# A nanobody against a DUF1642 protein

Our starting design is a nanobody that sits with all three CDR loops against a DUF1642 domain-containing protein from Streptococcus agalactiae. Nothing here has been assayed: the structures and all effects on binding are a model's predictions.

The target: PEVPQMIFDVIKSFDDDVDYLHQHMSRQSDEVREWLTHNEREFYEAWLAYPNITIEKEKLYTVEIPNPNERQLSFVLMRQLSGNVSIKVMHRDNLDLLKIDNNLQLTESEIRKDFDWAWQFRKDVTE

The starting nanobody, numbered sequentially along its chain: QVQLQESGGGLVQAGGSLRLSCAKSGRGSLIISMGWFRQAPGKEREFVAAIKWLRGTANYADSVKGRFTILRDKGMNTAYLQMNSLEPEDTAVYYCAAKVLDIRTLERLDFWGQGTQVTVSS

Picture an aromatic patch on the target, built from Phe14, Phe43, Tyr44, Trp47 and Tyr50. The binder covers it with Leu30 and Ile32 from CDR1, Leu54 from CDR2, and Leu101 and Ile103 from CDR3. Two binder arginines pair with aspartates in a target loop, while framework Lys74 hydrogen-bonds to the target backbone at Leu48 and Tyr50.

## The aromatic patch

We begin with valine in place of Ile32 and tyrosine in place of Ile103. Predicted affinity decreases. Ile32 rests on target Phe14 and Trp47, and Ile103 on target Phe43. Valine may fall short, or tyrosine may crowd its neighbor, but the variant has no reliable pose in which to check.

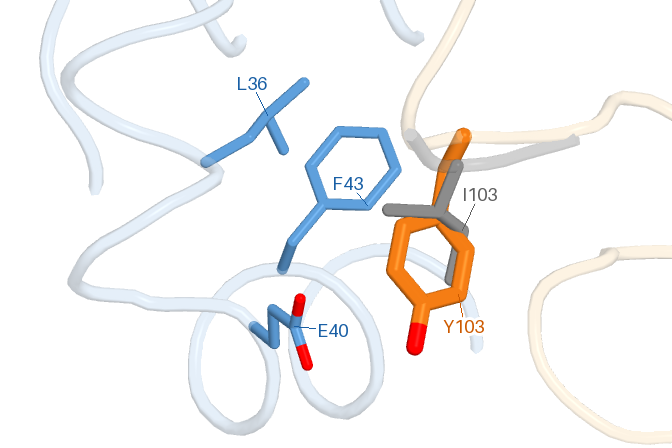
Tyrosine (orange) in place of Ile103 (gray), with target Leu36, Glu40 and Phe43 in blue. Each close-up shows one of several predicted models, with close polar atoms joined by dashes; the text goes by what most predictions agree on, which may be fewer bonds.

With leucine in place of Ile32 and phenylalanine in place of Leu54, predicted affinity decreases. Leu54 normally nestles among target Ile11, Phe14, Asp15, Trp47 and Tyr50, sharing Phe14 and Trp47 with Ile32. The new contacts are uncertain, but both mutations stay hydrophobic, which suggests that shape matters too.

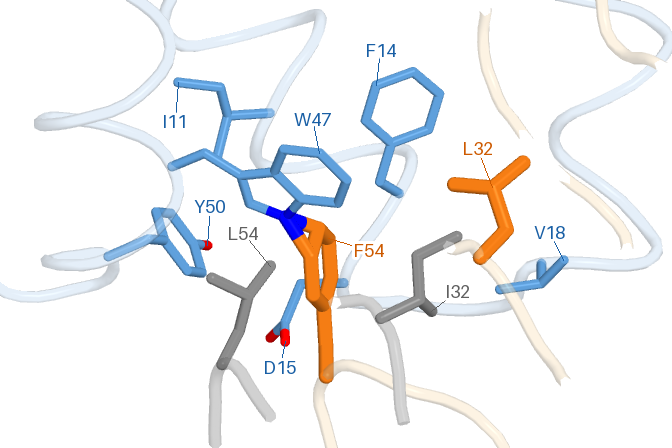
Phenylalanine in place of Leu54 and leucine in place of Ile32, near target Phe14, Trp47 and Tyr50.

Next come arginine in place of Leu30 and arginine in place of Lys52, and predicted affinity decreases. Leu30 lies against target Phe43, Tyr44 and Trp47, whereas Lys52, in CDR2, only grazes target Asp17. The variant cannot be placed confidently; burying a charge among those rings is a plausible cost.

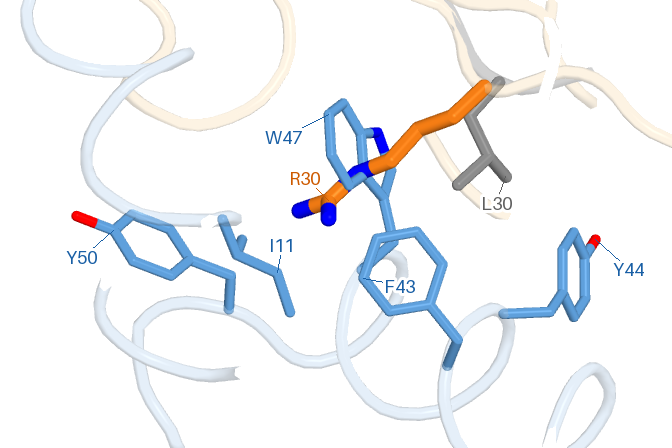
Arginine in place of Leu30, overlaid on the earlier pose beside target Phe43, Tyr44 and Trp47.

Putting tryptophan in place of Ile31 and methionine in place of Ile32 decreases predicted affinity. Ile31 holds target Trp47 through a backbone hydrogen bond, which a larger side chain need not improve. With no dependable pose, we can only suspect that extra bulk, or a floppier residue 32, unsettles CDR1.

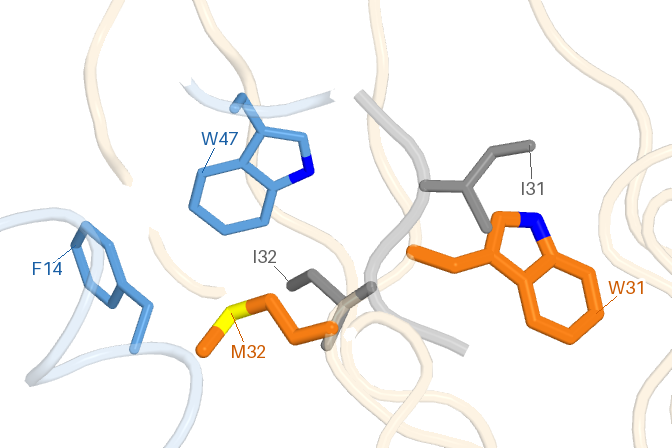
Methionine in place of Ile32 and tryptophan in place of Ile31, with target Phe14 and Trp47.

What about tyrosine in place of Ile103 and histidine in place of Arg104? Predicted affinity decreases, and no clear pose emerges. Arg104 merely brushes target Glu40, so disturbed packing between residue 103 and target Phe43 seems likelier, although neither variant with this tyrosine tests it alone.

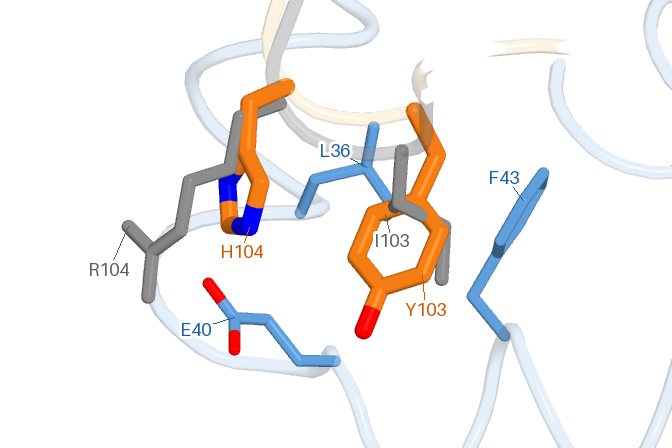
Tyrosine in place of Ile103 and histidine in place of Arg104, near target Leu36, Glu40 and Phe43.

Now take methionine in place of Ile32 and tryptophan in place of Leu54: predicted affinity decreases. Both original residues touch target Phe14 and Trp47. Where their replacements settle is unclear, but an indole ring may be too large for the space leucine fills.

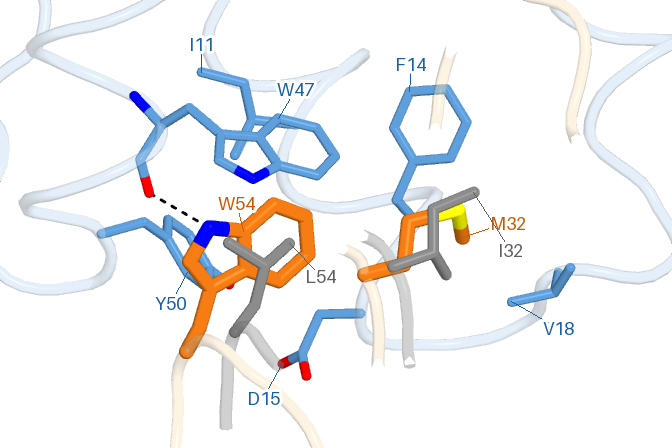
Tryptophan in place of Leu54 and methionine in place of Ile32, among target Ile11, Phe14, Trp47 and Tyr50.

## The flanking helices and acidic loop

This variant carries phenylalanine in place of Ile31, valine in place of Arg104 and phenylalanine in place of Leu106. Its predicted affinity decreases. In the working design, CDR3's Leu106 leans on target Leu36, in a helix. A rigid ring might fit poorly there or at position 31; without a trustworthy pose, we cannot tell.

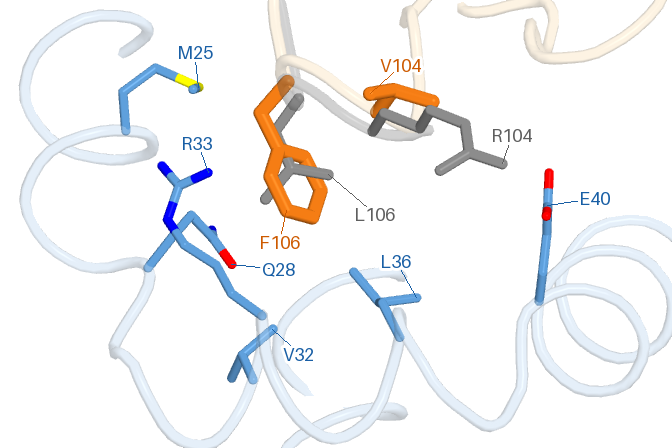
Phenylalanine in place of Leu106 and valine in place of Arg104, near target Met25, Arg33, Leu36 and Glu40.

Aspartate in place of Leu30, paired with tyrosine in place of Arg108, decreases predicted affinity. Arg108, in CDR3, lies on target Phe14 and forms a salt bridge with target Asp19. The new arrangement is unresolved, but tyrosine cannot make that bridge, and aspartate probably pays to shed water against the aromatic patch.

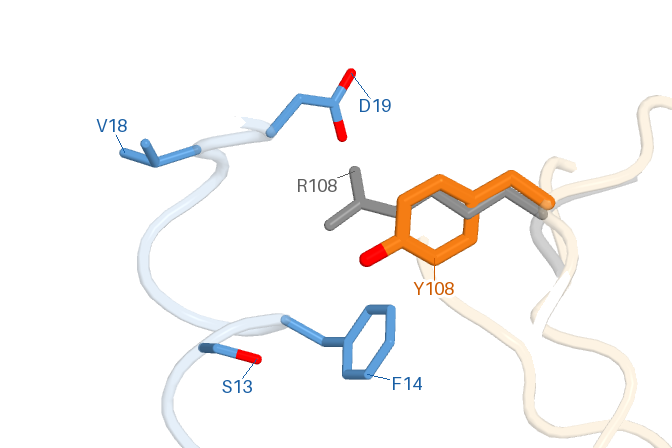
Tyrosine in place of Arg108, overlaid on the earlier pose beside target Phe14, Val18 and Asp19.

Consider leucine in place of Arg55, glutamate in place of Arg104 and serine in place of Thr105. Predicted affinity decreases, leaving the pose in doubt. Leucine cannot keep Arg55's salt bridges from CDR2 to target Asp15 and Asp16. Arg104 and Thr105 only skim target Glu40 and Arg33, respectively, though the new glutamate could repel Glu40.

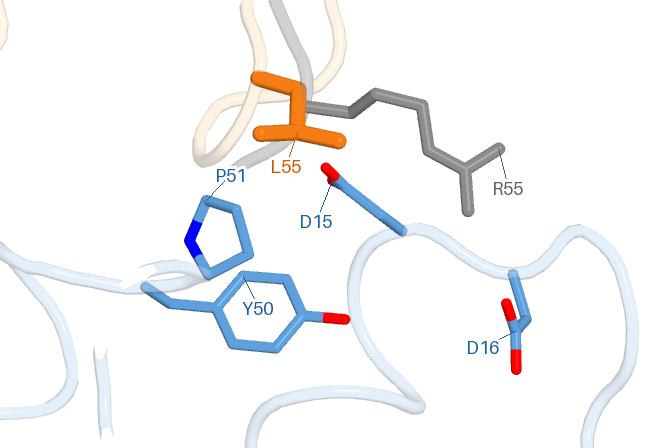
Leucine in place of Arg55, beside target Asp15 and Asp16.

## The surface around target Trp47 and Phe43

With threonine in place of Ile32, aspartate in place of Leu54 and tyrosine in place of Thr105, predicted affinity decreases. No convincing pose results. Two hydrophobic partners of target Trp47 become polar, and the aspartate would lie near target Asp15, so lost packing and repulsion are both reasonable suspects.

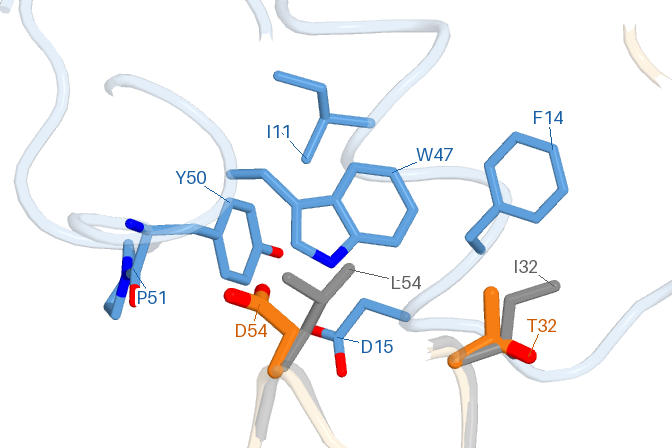
Aspartate in place of Leu54 and threonine in place of Ile32, overlaid on the earlier pose near target Phe14, Asp15 and Trp47.

Now take proline in place of Ile31 and leucine in place of Ile103. Predicted affinity increases, and both mutations enter the working design. Residue 31 keeps its backbone hydrogen bond to target Trp47, and residue 103 still meets target Phe43, so these contacts do not explain the gain. Perhaps proline steadies CDR1, or leucine fits more comfortably.

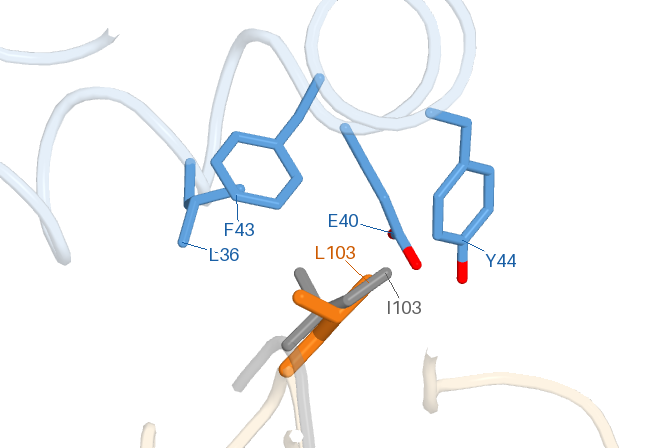
Leucine in place of Ile103, with target Leu36, Glu40, Phe43 and Tyr44.

On that background come arginine in place of Ile32, phenylalanine in place of Leu101 and tyrosine in place of Arg108. Predicted affinity decreases sharply. All three original residues touch target Phe14. Leu101 also reaches target Phe43 and Trp47, while Arg108 now lies against target Asp19 and hydrogen-bonds to Val18's backbone. Added charge and bulk may disrupt this cluster, though the variant's placement is uncertain.

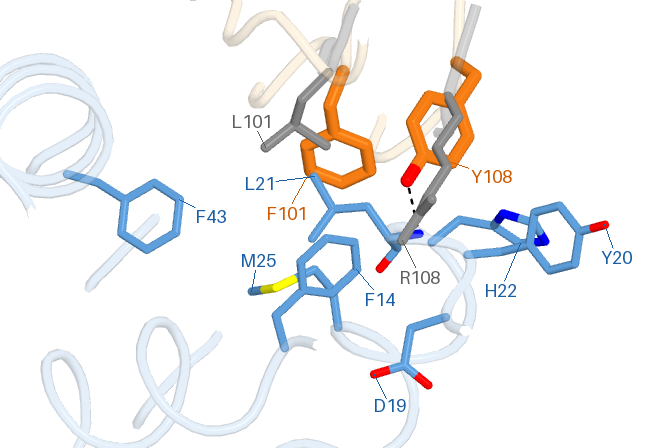
Tyrosine in place of Arg108 and phenylalanine in place of Leu101, near target Phe14, Asp19 and Phe43.

Glutamate in place of Leu30 and alanine in place of Leu54 bring a large decrease in predicted affinity. Both leucines cover target Trp47 and its neighbors. We have no firm new pose, but charging one and shortening the other probably removes much of that cover.

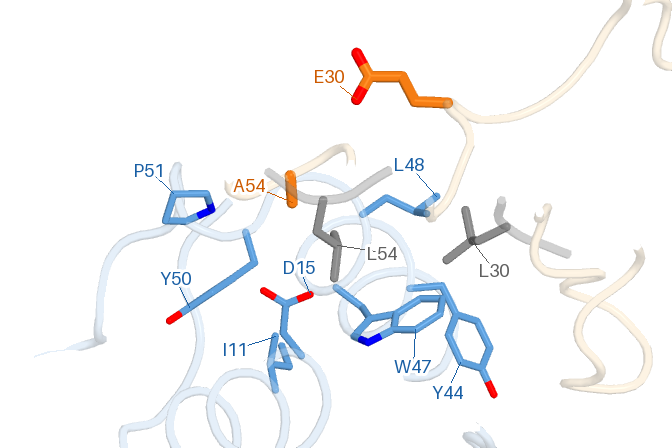
Alanine in place of Leu54 and glutamate in place of Leu30, near target Ile11, Tyr44, Trp47 and Tyr50.

## The region around target Leu21

What about arginine in place of Leu54 and histidine in place of Leu106? Predicted affinity decreases steeply. In the working design, Leu106 contacts target Leu21, Arg33 and Leu36, and Leu54 occupies its largely hydrophobic niche by target Trp47. More polar residues may suit these sites poorly, although their contacts cannot be assigned.

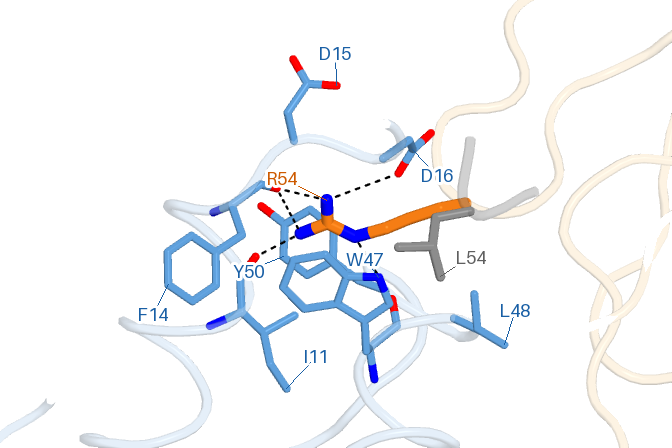
Arginine in place of Leu54, among target Ile11, Phe14, Asp15, Trp47 and Tyr50.

Consider phenylalanine in place of Ser29, glutamate in place of Arg108 and glutamate in place of Leu109. Predicted affinity increases greatly, and all three mutations are kept. Residue 108 leaves target Phe14, Val18 and Asp19 to lie against Tyr20 and His22, hydrogen-bonding to His22 and to the backbone of Leu21 and His22. A carboxylate is a good acceptor for backbone amides, which may explain the gain, although no variant isolates it. In CDR1, Phe29 just grazes target Tyr44, where serine had no lasting contact; residue 109 has no steady partner before or after.

The pose also shifts. Binder Pro31 gains packing against target Trp47 and Leu48, binder Ile32 trades target Phe14 for Leu21, and binder Leu54 lets go of target Phe14 and Asp15.

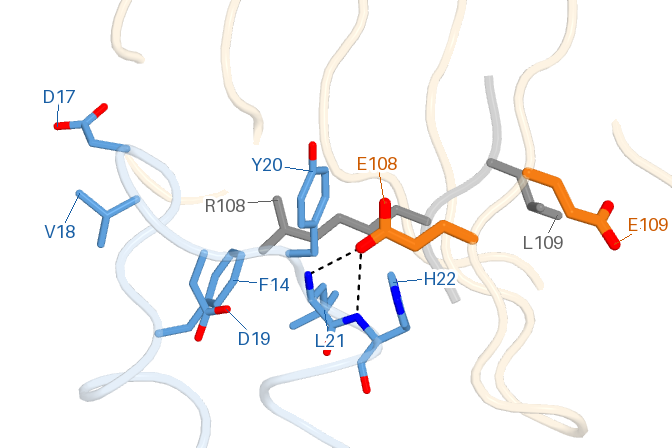
Glutamates in place of Arg108 and Leu109, near target Asp19, Tyr20, Leu21 and His22.

## The whole interface

The best design overall carries Phe29, Pro31, Leu103, Glu108 and Glu109. Its predicted affinity is far above the starting design's, and its modelled interface is moderately confident.

Its sequence: QVQLQESGGGLVQAGGSLRLSCAKSGRGFLPISMGWFRQAPGKEREFVAAIKWLRGTANYADSVKGRFTILRDKGMNTAYLQMNSLEPEDTAVYYCAAKVLDLRTLEEEDFWGQGTQVTVSS

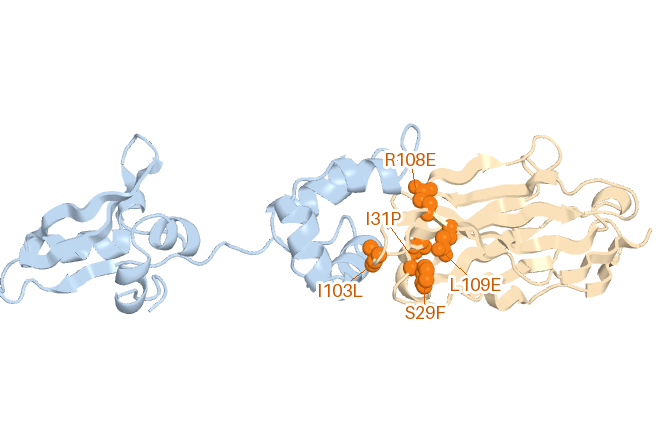
The final complex, with the target pale blue, the binder pale orange and side chains that differ from the start as orange spheres.

So what does this target want? The predictions favor medium-sized aliphatic side chains on its hydrophobic surface: binder Leu30 on target Phe43, Tyr44 and Trp47; Leu54 on Ile11, Trp47 and Tyr50; Leu103 on Phe43 and Tyr44; Ile32 and Leu101 on Leu21; and Leu106 on Met25 and Leu36.

Around that core, they favor hydrogen bonds involving backbone: binder Pro31 with target Trp47, Lys74 with Leu48 and Tyr50, Arg55 with Lys12 and Phe14, and Glu108 with Leu21 and His22. Binder Lys52 adds a salt bridge to target Asp17, and framework Asn77 a hydrogen bond to target Tyr44.

They argue against putting aromatic rings, charges or much smaller side chains at those aliphatic positions. Because every variant combines mutations, treat that as a pattern across the interface, with each individual substitution less certain.